Redesigning a minibinder for a DUF2442 domain-containing protein

The binder covered a patch of beta strands and an adjoining loop on a DUF2442 domain-containing protein from Methylobacteriaceae. This surface is acidic, with exposed valine, proline and leucine side chains among its carboxylates. The 94-residue minibinder lay against it mainly through its second and third helices. Nothing here was measured: the structures and the effects on binding were all predicted by computation.

Target sequence: MSIFDQYQTEREFDVEIEGIRYVGNVEVTYDIVPGEDVSGRPRPRFEFFPFGNVVVEWIDDDEGPGLLLDDDPTAVALLDVLDTPAERYEIEVQHRFPAEEGDA

Starting binder: SLSEKLKKIVIKILKKALKKLSKRLVKATLRAVKLVIKRLPEEEKYKRQMAKIIRKILKKVGLSEKEIDEVVEIMNKLNMFDEFKELVLEEVNQ

Every change was made to the binder, and each trial was built on and compared with the incumbent, the best design up to that point.

The first trial, T29Y, replaced a helix 2 threonine that only grazed the target's Leu67. With this change, predicted binding went down. The variant could not be placed reliably on the target, so its contacts were unknown, but a tyrosine ring may have been too large for the space beside the loop.

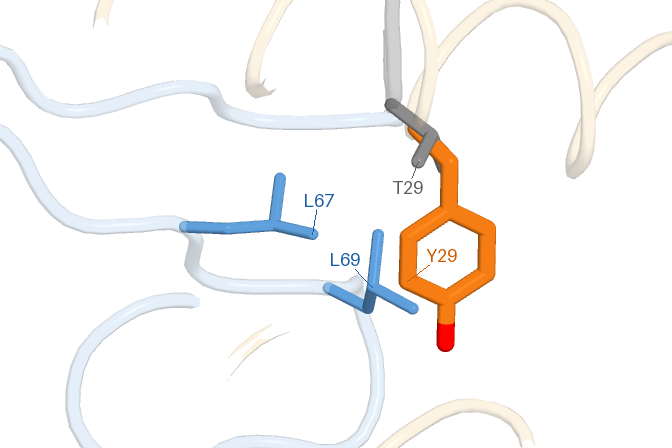
T29Y near target Leu67 and Leu69, with the old side chain in gray, the new one in orange and target residues in blue. Only one of the repeated predictions is pictured each time, with dashes for its possible hydrogen bonds; some don't hold up in repeat predictions, and the text doesn't count them.

L25I/L40E altered two binder leucines: Leu25 in helix 2, which rested on the target's Leu67 and Leu69, and Leu40 in the following loop, which met the target's Pro65. The computed verdict was a loss. No dependable complex emerged. A glutamate seems a poor match for a proline on an acidic surface, although the isoleucine could also have contributed.

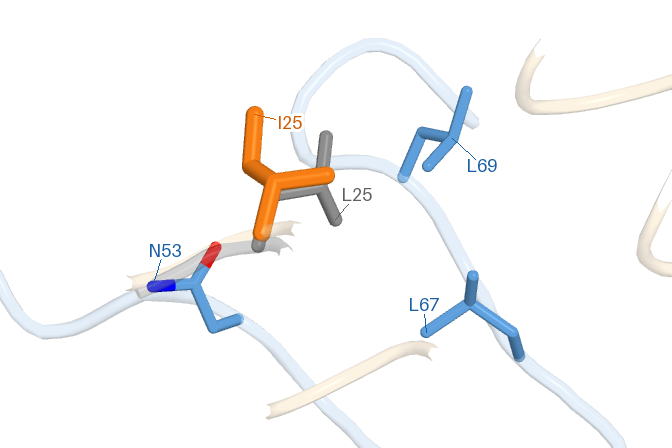
L25I laid onto the earlier design's pose, with target Asn53, Leu67 and Leu69.

In V36F/K60Q, the original Val36 of helix 2 sat against the target's Pro65, while Lys60 of helix 3 just reached its Leu69. The modelled interface was plausibly less stable afterwards. The binder's position became uncertain; crowding at the proline and the removal of a positive charge were both possible causes.

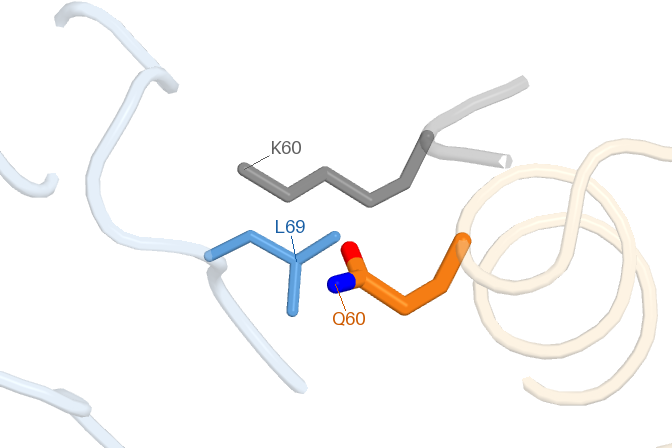
K60Q beside target Leu69.

L40F/K60F put aromatic rings in place of Leu40, which touched the target's Pro65, and Lys60, on the fringe of its Leu69. According to the structural model, the pair decreased binding. Neither ring could be assigned a partner with any confidence. Simply adding hydrophobic bulk at these two sites apparently did not help.

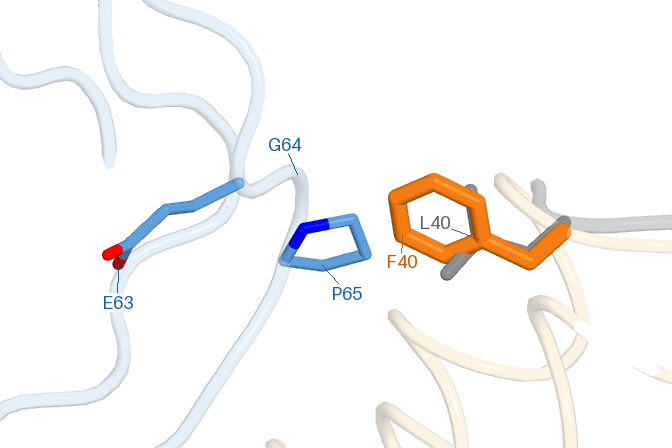
L40F superimposed on the earlier design's pose, with target Glu63, Gly64 and Pro65.

I53H changed the helix 3 isoleucine that lay against the target's Leu67. It was predicted to weaken binding. The calculation gave no trustworthy arrangement of the two proteins, but a flat, polar imidazole would probably be a poor substitute for an aliphatic side chain next to leucine.

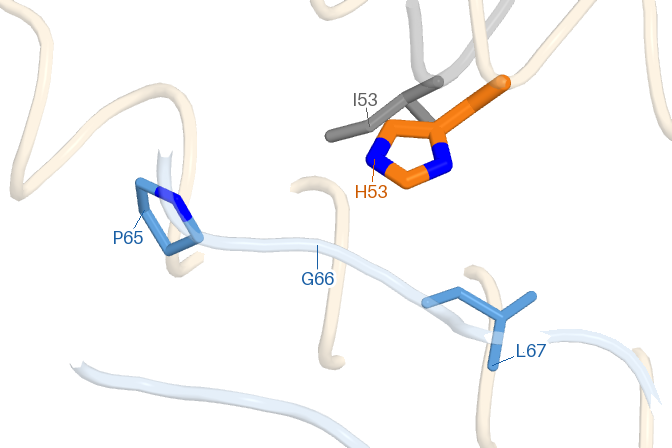
I53H with target Pro65, Gly66 and Leu67.

R24F/A32V changed two helix 2 residues. Arg24 lay across the target's Glu27 and Thr29, hydrogen bonding to the latter, and Ala32 contacted its Val55 and Leu67. With both changes applied, predicted binding went up, and this design became the incumbent.

The binder shifted on the surface. Phe24 spread over the target's Glu10, Asn25, Val26, Glu27, Asn53 and Val55, while Val32 met its Glu57, Gly66 and Leu67. Binder Lys27 and Arg31 gained salt bridges to target Glu10 and Glu57, respectively, and binder Ala28 reached Val55. In exchange, binder Leu25 left Leu69, and Arg31 gave up its packing against Glu10 and Val55. The ring probably suited the strands because even polar side chains offer carbon surfaces to lie on, though this trial could not divide the credit between the changes.

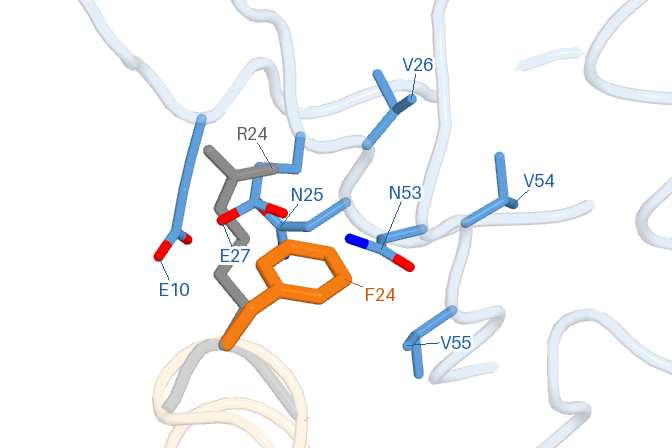
R24F with the old binder laid onto the new pose, showing target Glu10, Asn25, Val26, Glu27, Asn53 and Val55.

R31K/V32I made two conservative changes in helix 2, where Arg31 now bridged the target's Glu10 and Glu57, and Val32 touched its Glu57, Gly66 and Leu67. The prediction came out as a loss. No reliable binding mode remained. Lysine may have spanned two carboxylates less well than arginine, or isoleucine may have overfilled its site.

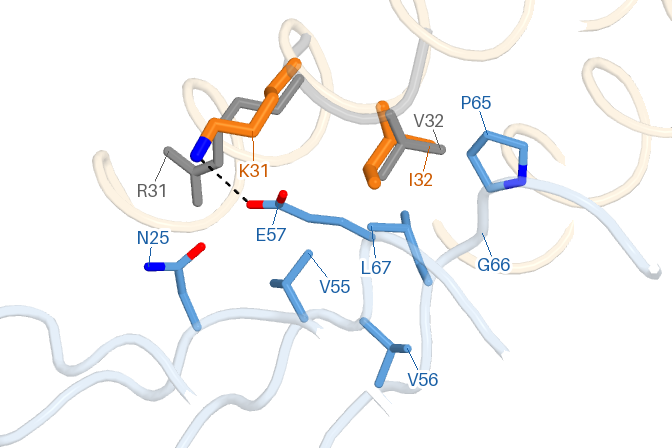
R31K/V32I among target Asn25, Val55, Glu57, Pro65, Gly66 and Leu67.

F24V removed the ring that covered the target from Glu10 across to Asn53 and Val55. The resulting interface was predicted to be less stable. Valine reached only target Glu27 and Asn53. Although binder Leu25 gained a contact with Leu67, binder Ile53 lost its own, and the salt bridges from Lys27 to target Glu10 and from Lys60 to target Asp70 disappeared. This single change suggested that the broad phenylalanine mattered in its own right, perhaps by seating both helices.

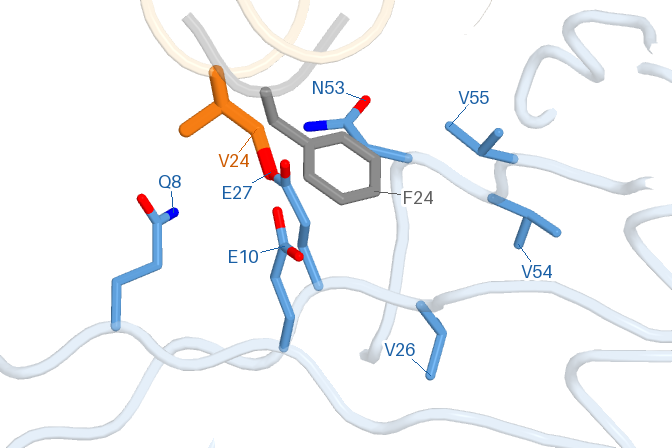
F24V with target Glu10, Val26, Glu27, Asn53 and Val55.

K27V/R31F substituted hydrophobic residues for two helix 2 charges, Lys27 paired with the target's Glu10 and Arg31 with both Glu10 and Glu57. The model indicated decreased binding. Neither new side chain kept a consistent contact. Binder Leu25, Val32 and Leu35 found new partners, but Phe24 lost target Asn25, and Val32 lost Glu57 and Leu67. The rearranged packing apparently could not make up for the salt bridges.

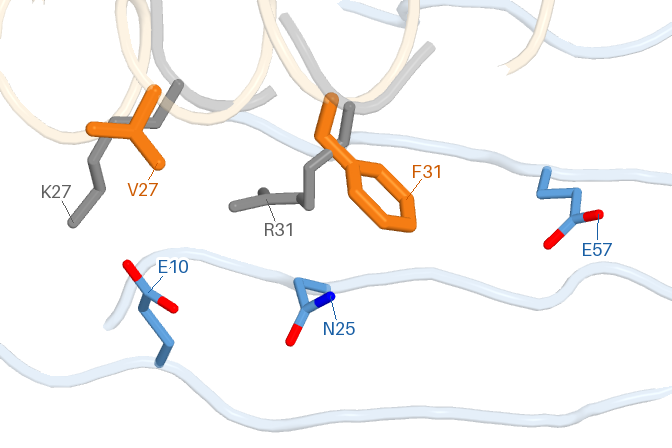
K27V/R31F opposite target Glu10, Asn25 and Glu57.

T29D introduced a carboxylate at binder Thr29, which in the incumbent rested against the target's Leu67. It greatly weakened predicted binding. There was no credible complex to inspect, but pressing a negative charge against leucine, on an already acidic target, would be expected to incur both desolvation and repulsion.

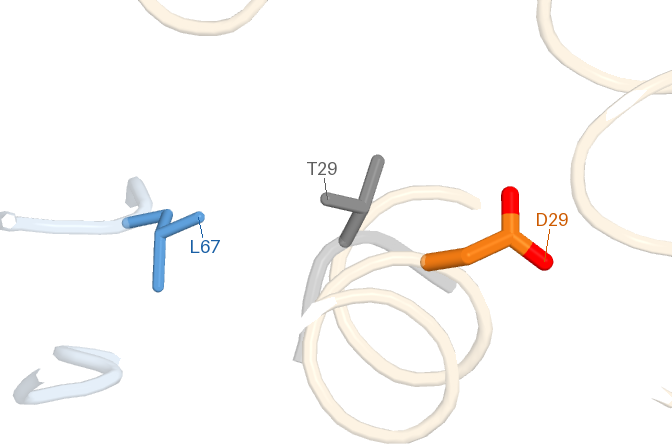
T29D next to target Leu67.

L25D/L35F changed Leu25, then only in glancing contact with the target's Val55 and Leu69, and Leu35, which leaned on its Pro65 farther along helix 2. When the pair was applied, computed binding fell. The variant's placement was unresolved. Another carboxylate facing nonpolar residues was a reasonable suspect, but its effect could not be separated from that of the ring.

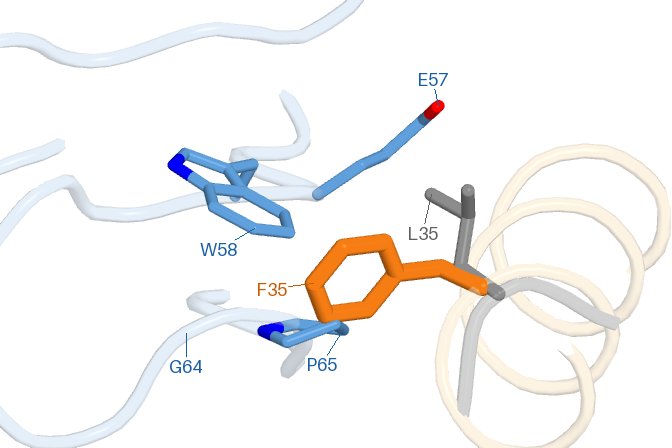
L35F overlaid on the earlier design's pose, with target Glu57, Trp58, Gly64 and Pro65.

T29Y was then tried on the R24F/A32V background, where binder Thr29 made fuller contact with the target's Leu67 than at the start. The computed verdict was a large loss. Again the binder could not be positioned with confidence. Together with the aspartate result, this suggested a site suited to a small, uncharged side chain.

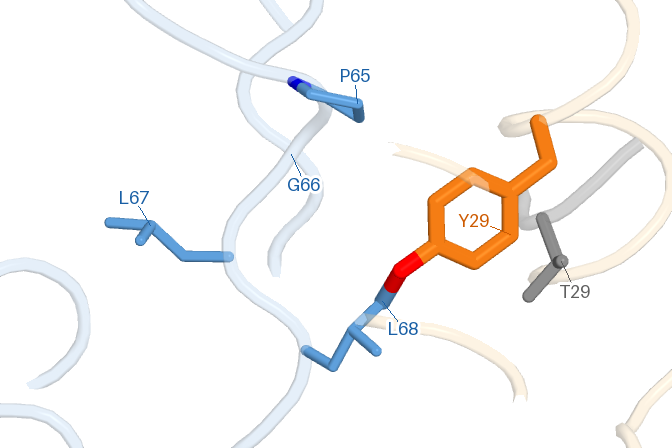
T29Y alongside target Pro65, Gly66, Leu67 and Leu68.

L35N/I57L changed one residue in each contacting helix, Leu35 against the target's Pro65 and Ile57 against its Leu67. The modelled interface was plausibly more stable, and both changes were carried forward. Asn35 and Leu57 kept the same partners, while binder Val32 and Lys56 lost packing against Leu67 and binder Arg39 lost Pro65. The contacts did not explain the gain or show which change produced it.

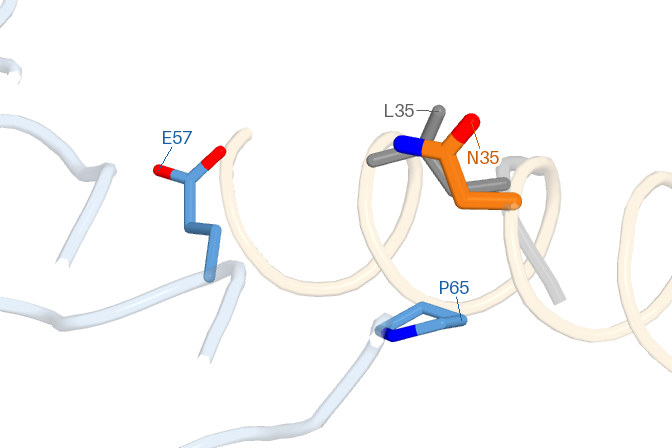
L35N with target Glu57 and Pro65.

V36E/K52A replaced Val36, still against the target's Pro65, and Lys52 of helix 3, which by then had no persistent target contact. According to the model, binding decreased sharply. No convincing arrangement was found. Glutamate may have spoiled a nonpolar contact, and both changes made the binder more negative, which would probably disfavor an acidic partner.

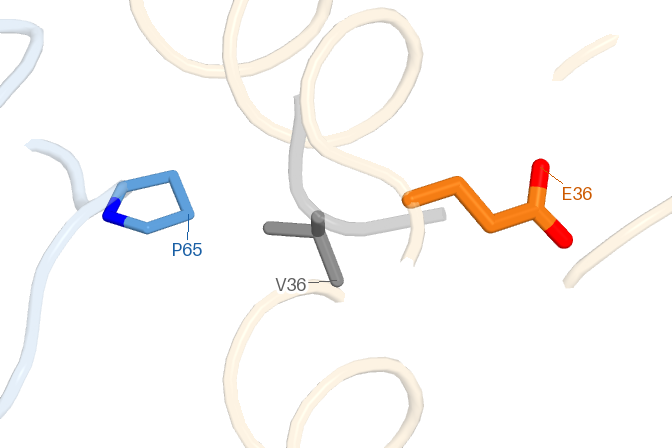
V36E laid onto the earlier design's pose, beside target Pro65.

R39F changed the arginine at the end of helix 2, which lay against the target's Trp58. It strengthened predicted binding and joined the incumbent. Phe39 retained Trp58 and also contacted target Pro65. The arginine no longer made its original salt bridge to target Glu57, so there was probably little to lose, and an aromatic ring fits well against both tryptophan and proline.

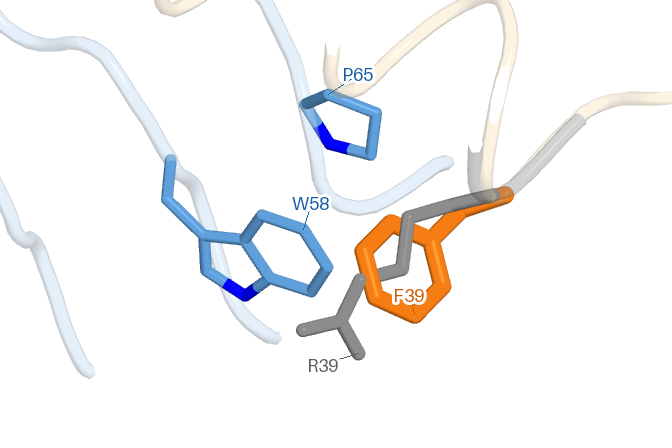
R39F with target Trp58 and Pro65.

A28F enlarged a helix 2 alanine that sat on the target's Val55 and Glu57. With this change, predicted binding dropped steeply. The ring kept both partners and added target Glu10 and Asn25, but binder Leu40 and Gln49 lost their contacts with target Glu63. It may have acted as a wedge, gaining local contact at the expense of the fit farther along.

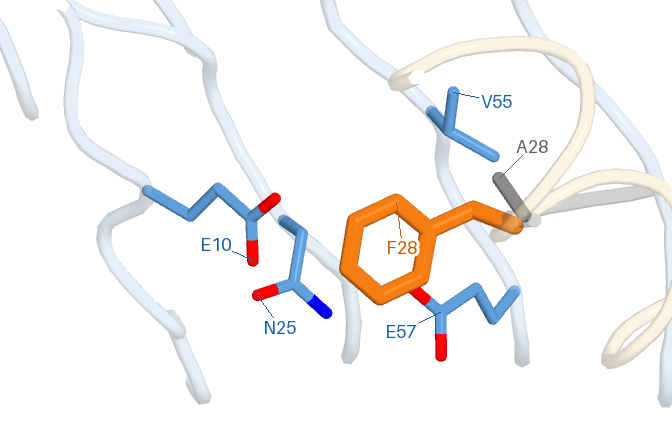
A28F among target Glu10, Asn25, Val55 and Glu57.

L57P replaced the helix 3 leucine that contacted the target's Leu67. The predicted result was a heavy loss. Pro57 made no lasting contact, and the binder moved, separating its Leu25, Phe39 and Leu40 from target Val55, Pro65 and Glu63, respectively. Proline lacks the amide hydrogen needed within a helix, so a distorted backbone could account for such distant effects.

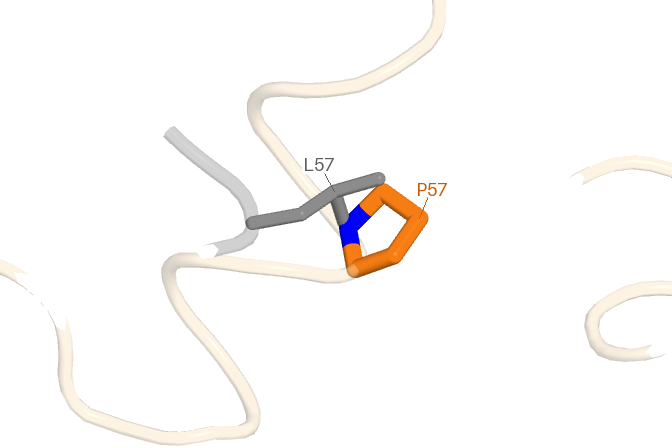
L57P with the old binder laid onto the new pose and no target residue near enough to draw.

N35S/L40V shortened Asn35, which touched the target's Pro65, and Leu40, which touched its Glu63 and Pro65. In the prediction, the interface was plausibly less stable. Ser35 still met the proline, whereas Val40 scarcely reached it and no longer contacted Glu63. Reduced reach from the binder's loop was the more visible explanation, although neither change was tested alone.

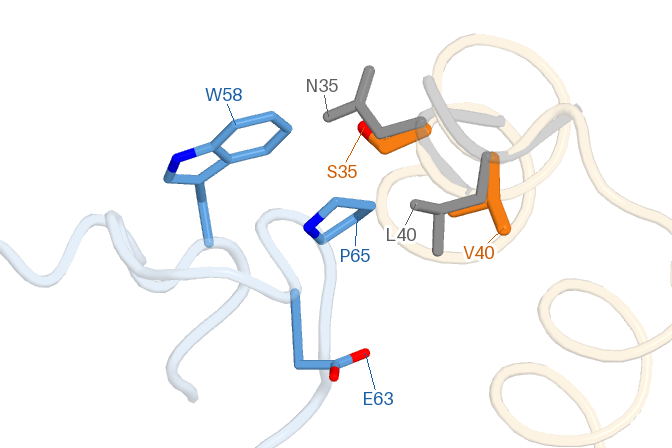
N35S/L40V near target Trp58, Glu63 and Pro65.

I53R put a long, charged side chain in place of the helix 3 isoleucine resting on the target's Leu67. The structural model indicated much weaker binding. Arg53 merely skimmed the target loop from Glu63 to Gly66, and the binder shifted. Its Ser22 gained a hydrogen bond to target Glu27, and its Leu25 and Lys59 reached Asn53 and Leu69, but Leu25 left Val55 and both Ala28 and Val32 left Glu57. As with histidine, the likely problem was the removal of a nonpolar partner for Leu67.

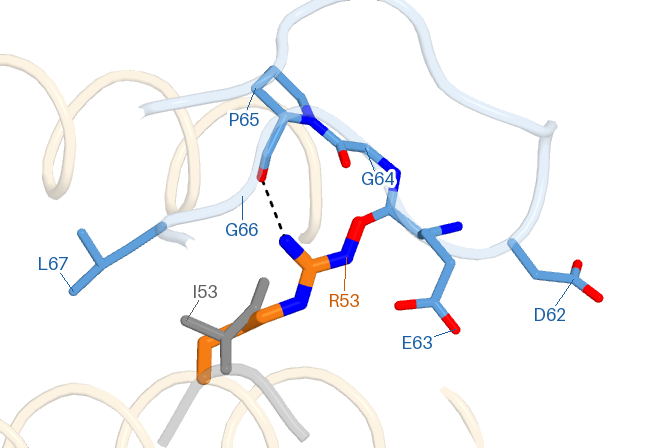
I53R beside the target loop from Asp62 to Leu67.

The best design overall carried R24F/A32V/L35N/R39F/I57L. It was predicted to bind far better than the starting design, and its interface was modelled with confidence.

Final binder: SLSEKLKKIVIKILKKALKKLSKFLVKATLRVVKNVIKFLPEEEKYKRQMAKIIRKLLKKVGLSEKEIDEVVEIMNKLNMFDEFKELVLEEVNQ

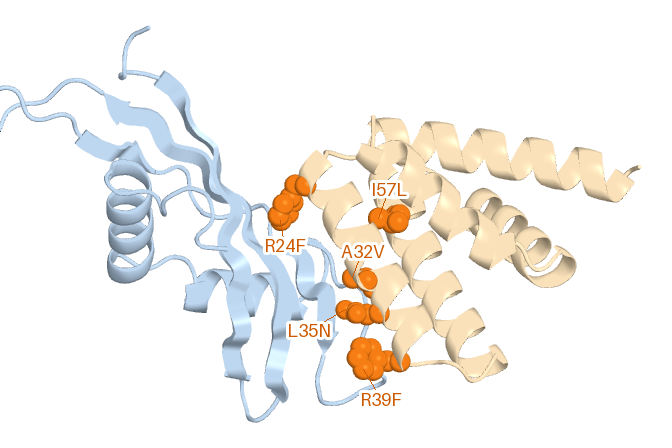
The final complex, with the target in pale blue, the binder in pale orange and side chains that differ from the start as orange spheres.

Against this target, the predictions favored an aromatic residue at each end of the contacting stretch of helix 2: Phe24 over the target's strands, and Phe39 against its Trp58 and Pro65. Between them, they favored compact, uncharged side chains at binder positions 28, 29 and 32, with Lys27 and Arg31 pairing with target Glu10 and Glu57. The target's loop was best served by mostly aliphatic partners, binder Val36 and Leu40 at Pro65 and binder Ile53 and Leu57 at Leu67, although position 35 accommodated asparagine. In the final model, binder Gln49 and Lys56 also hydrogen bonded to that loop's backbone, and Lys59 and Lys60 paired with target Asp71 and Asp70, respectively.

The clearest things to avoid were bulky rings at binder positions 28 and 29, a carboxylate at 29, polar or charged replacements at 53, a proline at 57 and a small side chain at 24. Every variant that added an acidic residue also fared worse, though most carried a second change. Positive charge was not a general answer to this acidic surface, since the best design had exchanged two arginines for phenylalanines: the predictions favored matching each side chain to the particular patch it faced.